# Side-chain replacements in a nanobody against a CopG domain protein

The target was a ribbon-helix-helix CopG domain-containing protein from the bacterial candidate phyla.

Target sequence: MKNQKNEYFIVLNNKKYSYTLRKIVTNRFFVECKDANIAQEFLSEDIPDLFIDLPKLILAEKEYTEGQADVVRFRLSAEDKKTILKKAYKKGYKTVSEFLRDLALGA

Starting nanobody, numbered sequentially along its chain: EVQLQASGGGLVQAGGSLRLSCAASRSIEDFKLMGWYRQAPGKQRELVASITRDDYEFYPDSVKGRFAISRDNAENTVYLQMNSLKPEDTAVYYCNTLDSASKQFWGQGTQVTVSS

Every structure and binding outcome reported here came from computation rather than from experimental measurement.

## Step 1: D54->E

In the presence of D54->E, predicted binding to the target appeared enhanced. In the binder's CDR2, D54 had formed a salt bridge with target K56, whereas the longer glutamate only grazed that lysine. The contacts did not explain the gain. E54 was carried forward into the parent sequence, the best design at any given step.

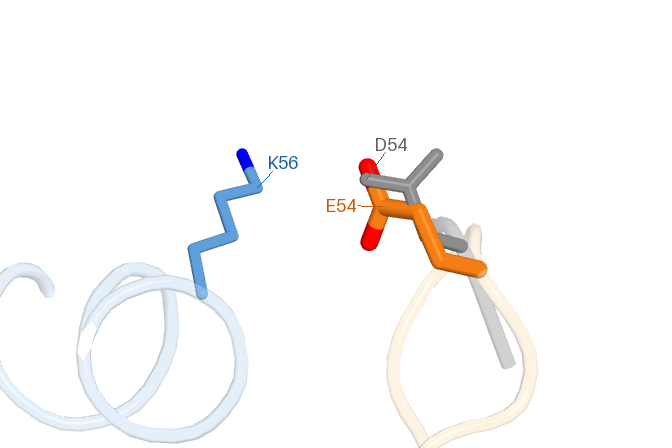
D54->E beside target K56, with the old side chain in gray, the new one in orange and the target in blue. These views use one predicted model apiece and draw its polar contacts as dashes; the text follows the consensus of the predictions, so the two can differ.

## Step 2: F58->Y

The replacement F58->Y made the binder's modelled hold on the target far looser. F58, in CDR2, had rested against target I10, Y19, F51 and P55, and the tyrosine variant could not be placed reliably. The added hydroxyl may have lacked room or a hydrogen-bonding partner in this largely nonpolar site. The parent sequence was retained.

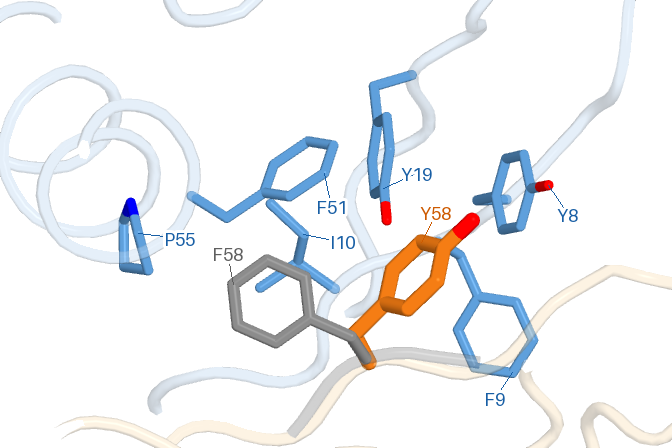
F58->Y, overlaid on the parent's pose, among target I10, Y19, F51 and P55.

## Step 3: Y56->H

With Y56->H, predicted affinity worsened sharply. Y56 of CDR2 had lain against target L12 and P55, while histidine left the binding mode uncertain. Its smaller, more polar ring was probably a poor cover for these nonpolar residues, and Y56 was kept.

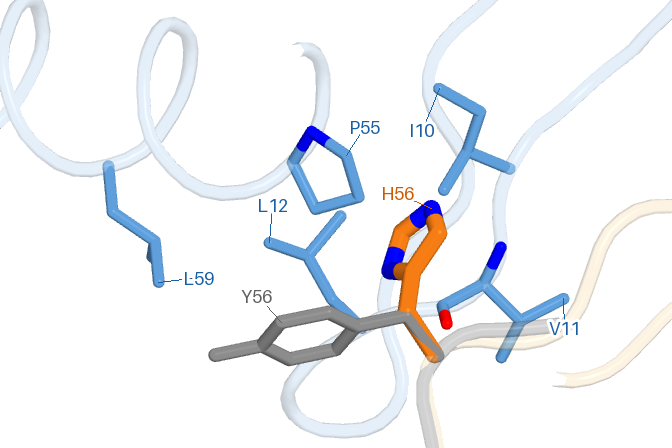
Y56->H, overlaid on the parent's pose, near target L12, P55 and L59.

## Step 4: K32->R and E57->M

When K32->R and E57->M were introduced into the parent sequence, computed binding improved. In CDR1, arginine preserved the lysine's salt bridge to target D49 and its contact with target I52. In CDR2, methionine preserved the main-chain hydrogen bond to target V11, a bond that does not directly involve the side chain. The unchanged contacts offered no explanation, and neither replacement could be credited alone. Both were carried forward.

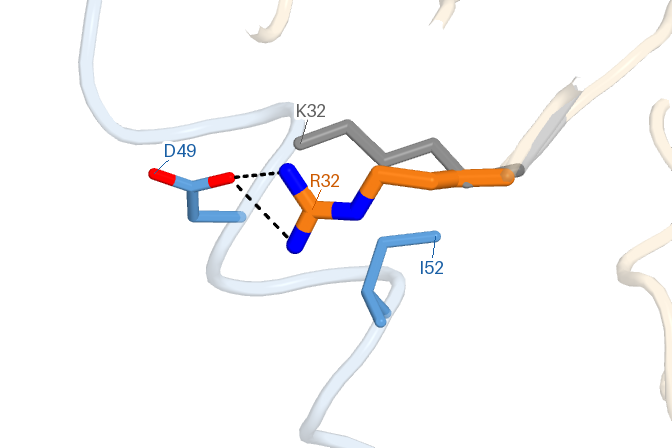
K32->R beside target D49 and I52.

## Step 5: S102->R

The binder carrying S102->R was predicted to perform much like the parent sequence. In CDR3, the serine's hydrogen bond to target D49 became a salt bridge. The added attraction may have been offset by the cost of desolvating and ordering a long, charged side chain. Serine was retained.

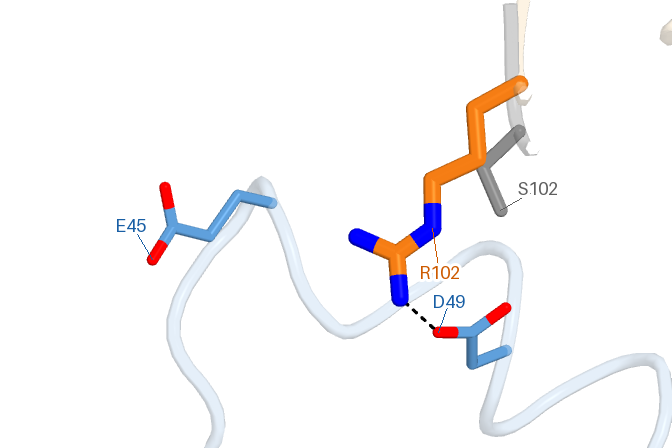
S102->R near target E45 and D49.

## Step 6: F58->N

In terms of predicted binding, F58->N was an improvement over the parent sequence. Asparagine stayed against target I10 and Y19 and added a hydrogen bond to the latter, but gave up the ring's contacts with target F51 and P55. Binder L33 and L47 now met target F51 instead.

A short amide thus seemed to suit the target tyrosine while letting neighbouring leucines take over some of the nonpolar packing. N58 entered the parent sequence.

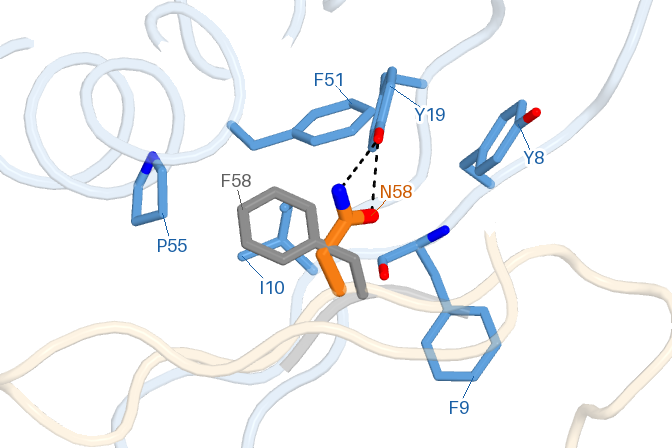
F58->N among target I10, Y19, F51 and P55.

## Step 7: N58->I and L98->R

In the presence of N58->I and L98->R, modelled binding appeared greatly diminished, and no dependable complex emerged. Isoleucine could not supply the side-chain hydrogen bond to target Y19, while arginine put a charge where L98 of CDR3 had covered the nonpolar target residues P48 and I52. Either could have been responsible, and neither was kept.

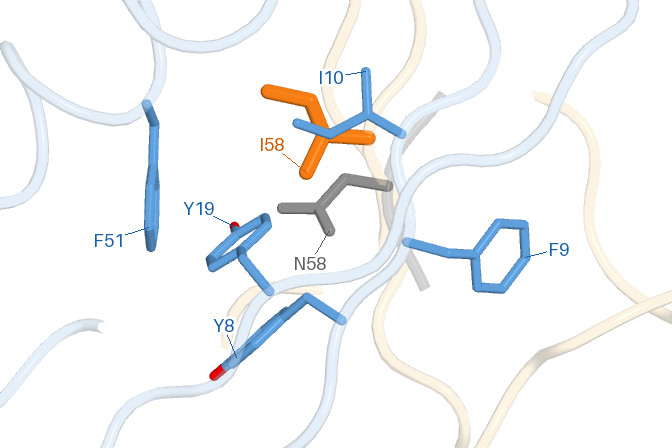
N58->I among target I10, Y19 and F51.

## Step 8: S102->R

Made in the parent sequence containing N58, S102->R left the predicted hold on the target neither tighter nor looser. Arginine lay against target D49 and turned the serine's hydrogen bond into a salt bridge. However, binder R32 lost its own bridge to that aspartate and sat near the like-charged target K56, while binder L98 lost contact with target P48. The gains and losses plausibly cancelled, and the parent was unchanged.

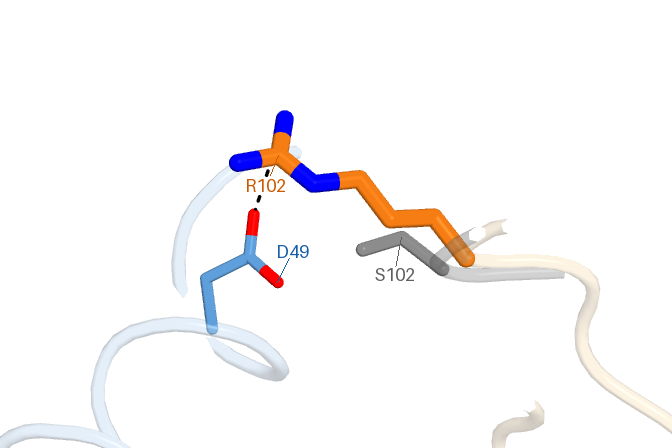
S102->R beside target D49.

## Step 9: N58->I and Q104->D

With N58->I and Q104->D, expected affinity worsened greatly, and the binder's placement became uncertain. The amide that bonded to target Y19 was again removed. Q104 of CDR3 had only brushed target P48, but aspartate may have been unwelcome near an already acidic helix. The two effects could not be separated, and both replacements were dropped.

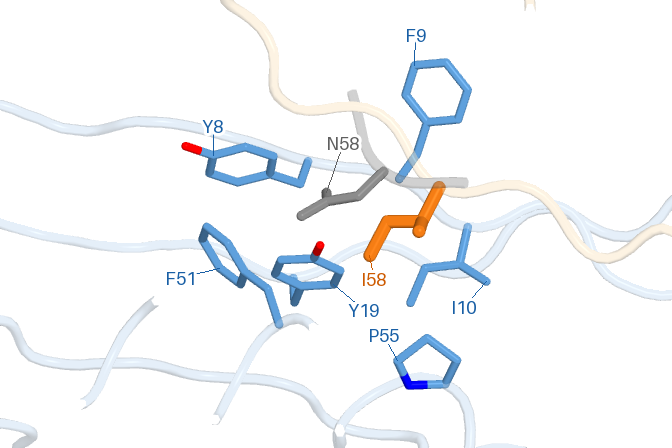
N58->I with target I10, Y19, F51 and P55.

## Step 10: N58->L

When N58->L was introduced into the parent sequence, predicted binding was severely weakened, with no reliable binding mode. Leucine resembles asparagine in size but cannot make its hydrogen bond to target Y19. Since phenylalanine had been tolerated earlier, polarity alone was an unlikely explanation. Leucine perhaps offered neither the amide's bond nor the ring's broad packing. N58 remained.

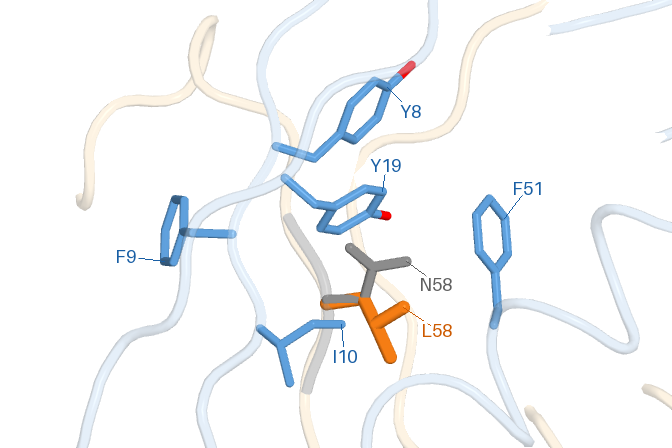
N58->L, overlaid on the parent's pose, near target I10, Y19 and F51.

## Step 11: R32->Y

The binder carrying R32->Y was predicted to underperform the parent sequence by a wide margin. R32 had paired with target D49 and leaned on target I52, and the variant found no well-defined position. Lysine and arginine had both made these contacts, suggesting that a flexible, positive side chain mattered here. Arginine was retained.

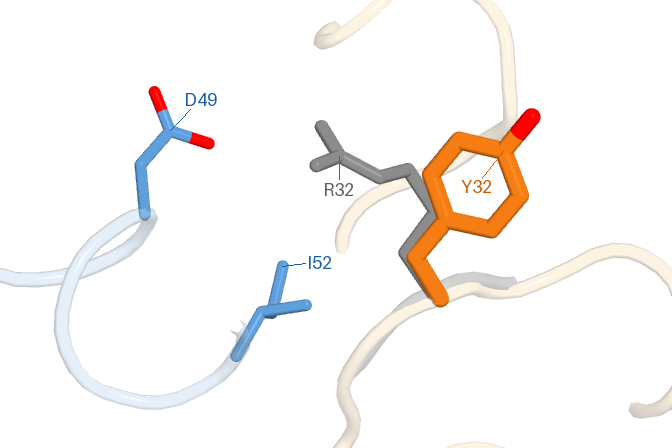
R32->Y, overlaid on the parent's pose, beside target D49 and I52.

## Step 12: Y56->L

In terms of computed binding, Y56->L was a large setback from the parent sequence. The tyrosine had spanned target L12, P55 and L59, whereas the leucine variant gave no trustworthy complex. Taken with the histidine result, this suggested that the patch needed a large aromatic surface, with neither a small ring nor hydrophobicity alone sufficing. Y56 stayed.

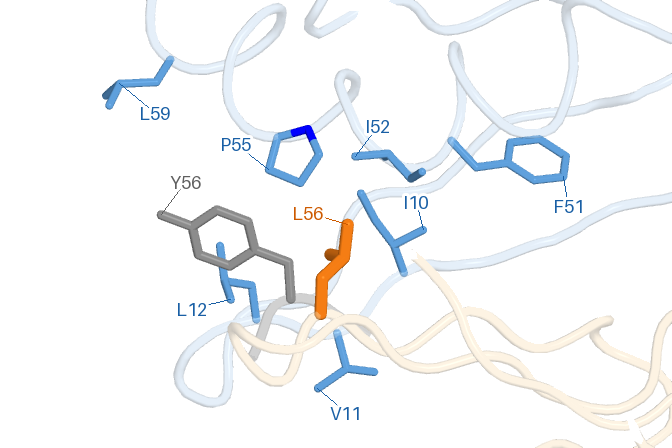
Y56->L among target L12, P55 and L59.

## Step 13: L98->Y and S102->R

In the presence of L98->Y and S102->R, predicted binding appeared enhanced. Tyrosine kept the leucine's contacts with target P48 and I52 and also reached target D49, to which it formed a hydrogen bond. Where serine had bonded only to that aspartate, R102 made salt bridges with target D46 and D49 and a hydrogen bond to the backbone of target E45. Binder L33 also gained contact with target P48.

Because S102->R alone had been neutral in the same parent, the gain appeared to require the tyrosine, either by itself or in cooperation with the arginine. Both were carried forward.

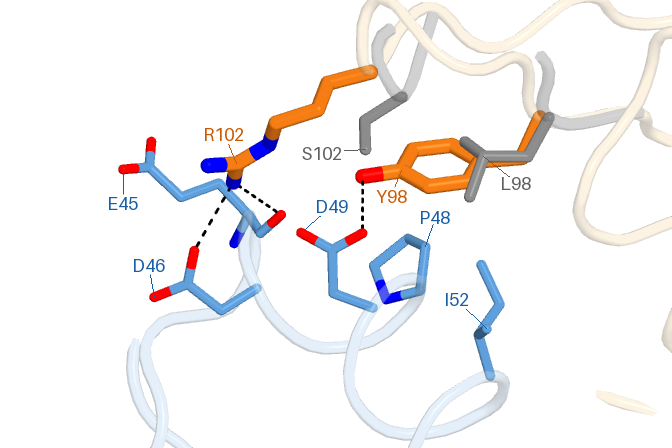
L98->Y and S102->R with target E45, D46, P48, D49 and I52.

## Step 14: N58->F and Y98->V

Together, N58->F and Y98->V made the modelled hold on the target much looser. Phenylalanine regained target F51 and P55 but lacked the hydrogen bond to target Y19. Binder L33 and L47 lost contact with target F51, and the former also with target P48. Valine only skimmed that proline and gave up the tyrosine's contacts with target D49 and I52. The loss could not be assigned to one site, and neither replacement was kept.

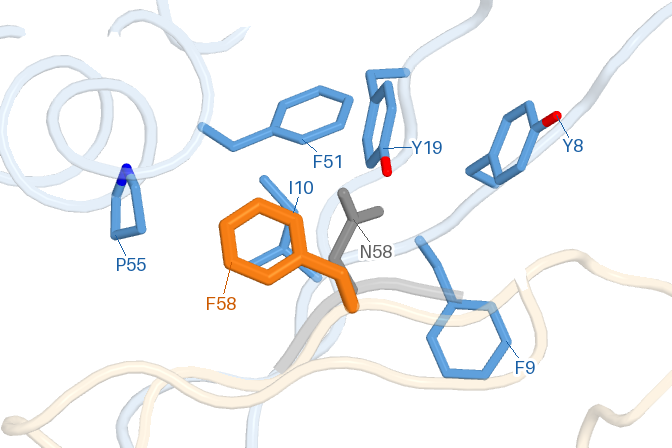
N58->F among target I10, Y19, F51 and P55.

## Step 15: Y98->E

With Y98->E, predicted affinity worsened markedly. The ring's packing on the target helix and its hydrogen bond disappeared, leaving a carboxylate close to target D49. Binder R102 also lost its salt bridge with target D46. Charge repulsion probably compounded the lost packing, and Y98 was retained.

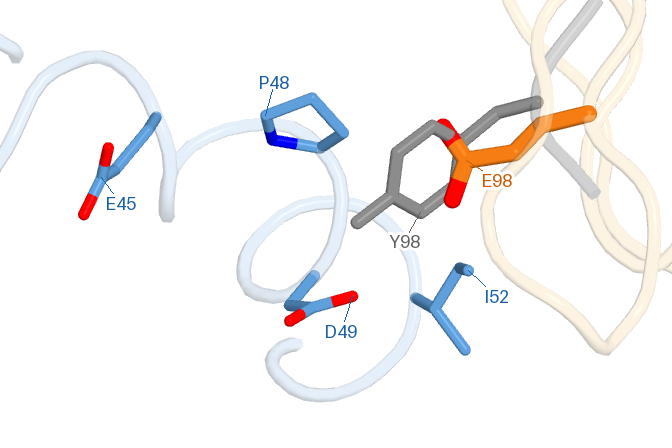
Y98->E near target E45, P48, D49 and I52.

## Step 16: M57->L and Q104->Y

When M57->L and Q104->Y were introduced into the parent sequence, computed binding was greatly weakened. Binder M57 had both rested on target V11 and bonded to its backbone, while binder Q104 had scarcely reached target P48. The variant could not be positioned with confidence, so its contacts could not show which replacement was at fault. Both were discarded.

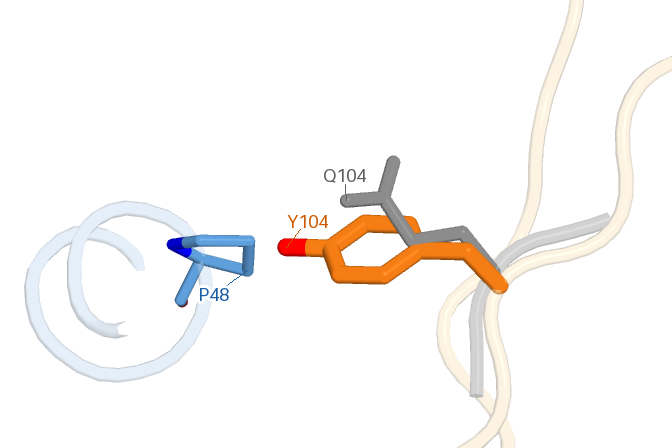
Q104->Y from the double variant, overlaid on the parent's pose, near target P48.

## Step 17: Q104->Y

The binder carrying Q104->Y alone was predicted to fall far short of the parent sequence, again without a settled binding mode. Tyrosine was therefore sufficient for a large loss, leaving the effect of M57->L unknown. The glutamine's marginal contact with target P48 did not explain this, although a bulky ring might have disturbed CDR3. Q104 was kept.

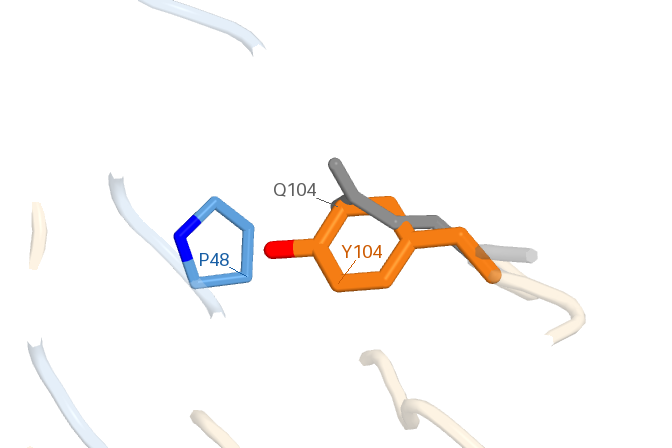
Q104->Y, overlaid on the parent's pose, near target P48.

## Step 18: K103->R and Q104->H

In terms of predicted binding, K103->R with Q104->H was neither a gain nor a loss. At CDR3 position 103, neither lysine nor arginine touched the target consistently. Histidine lay more fully against target P48 than glutamine had, with no evident benefit, and the parent sequence stood.

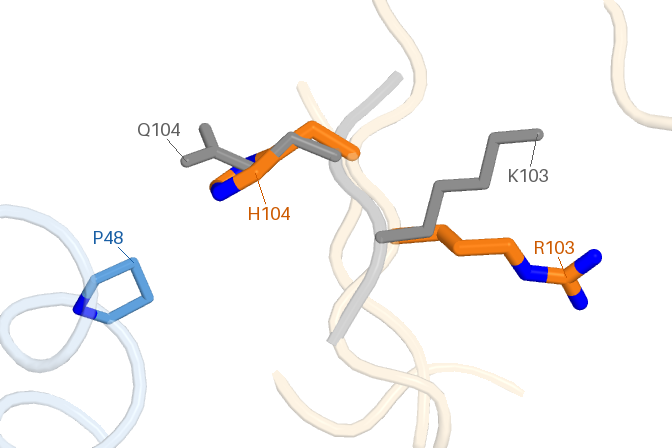
K103->R and Q104->H with target P48.

## The final design and the target's preferences

The best design arose in step 13 and carried K32->R, D54->E, E57->M, F58->N, L98->Y and S102->R. It was predicted to bind far better than the starting nanobody, and its interface was modelled with confidence.

Final sequence: EVQLQASGGGLVQAGGSLRLSCAASRSIEDFRLMGWYRQAPGKQRELVASITREDYMNYPDSVKGRFAISRDNAENTVYLQMNSLKPEDTAVYYCNTYDSARKQFWGQGTQVTVSS

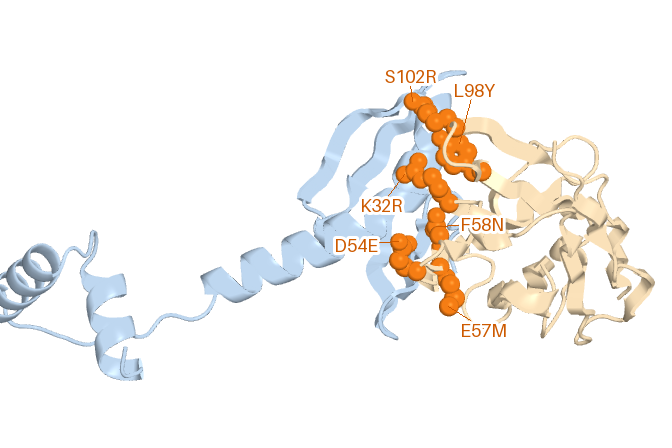
The final complex, with the target in pale blue, the binder in pale orange and the side chains that differ from the start as orange spheres.

The predictions favored a binder that engaged both a strand and a helical face of the target. Binder M57, Y59 and D61 paired through their backbones with target V11, F9 and E7, while framework L47 and P60 lay against target Y8. Nearby, the models preferred a large aromatic side chain at binder position 56, over target L12, P55 and L59. At position 58 they preferred a small amide bonded to target Y19, with binder L33 and L47 covering target F51.

Around the acidic target residues D46 and D49, the predictions favored a long, positive side chain at binder position 32 and tyrosine at 98 combined with arginine at 102. An added salt bridge was not enough by itself, and glutamate was preferred at binder position 54 despite losing one.

The single replacements to avoid in the binder, according to the predictions, were tyrosine at 32, histidine or leucine at 56, tyrosine or leucine at 58, glutamate at 98 and tyrosine at 104. Isoleucine at 58, arginine or valine at 98 and aspartate at 104 appeared only in poorly performing pairs, so the evidence against each was weaker.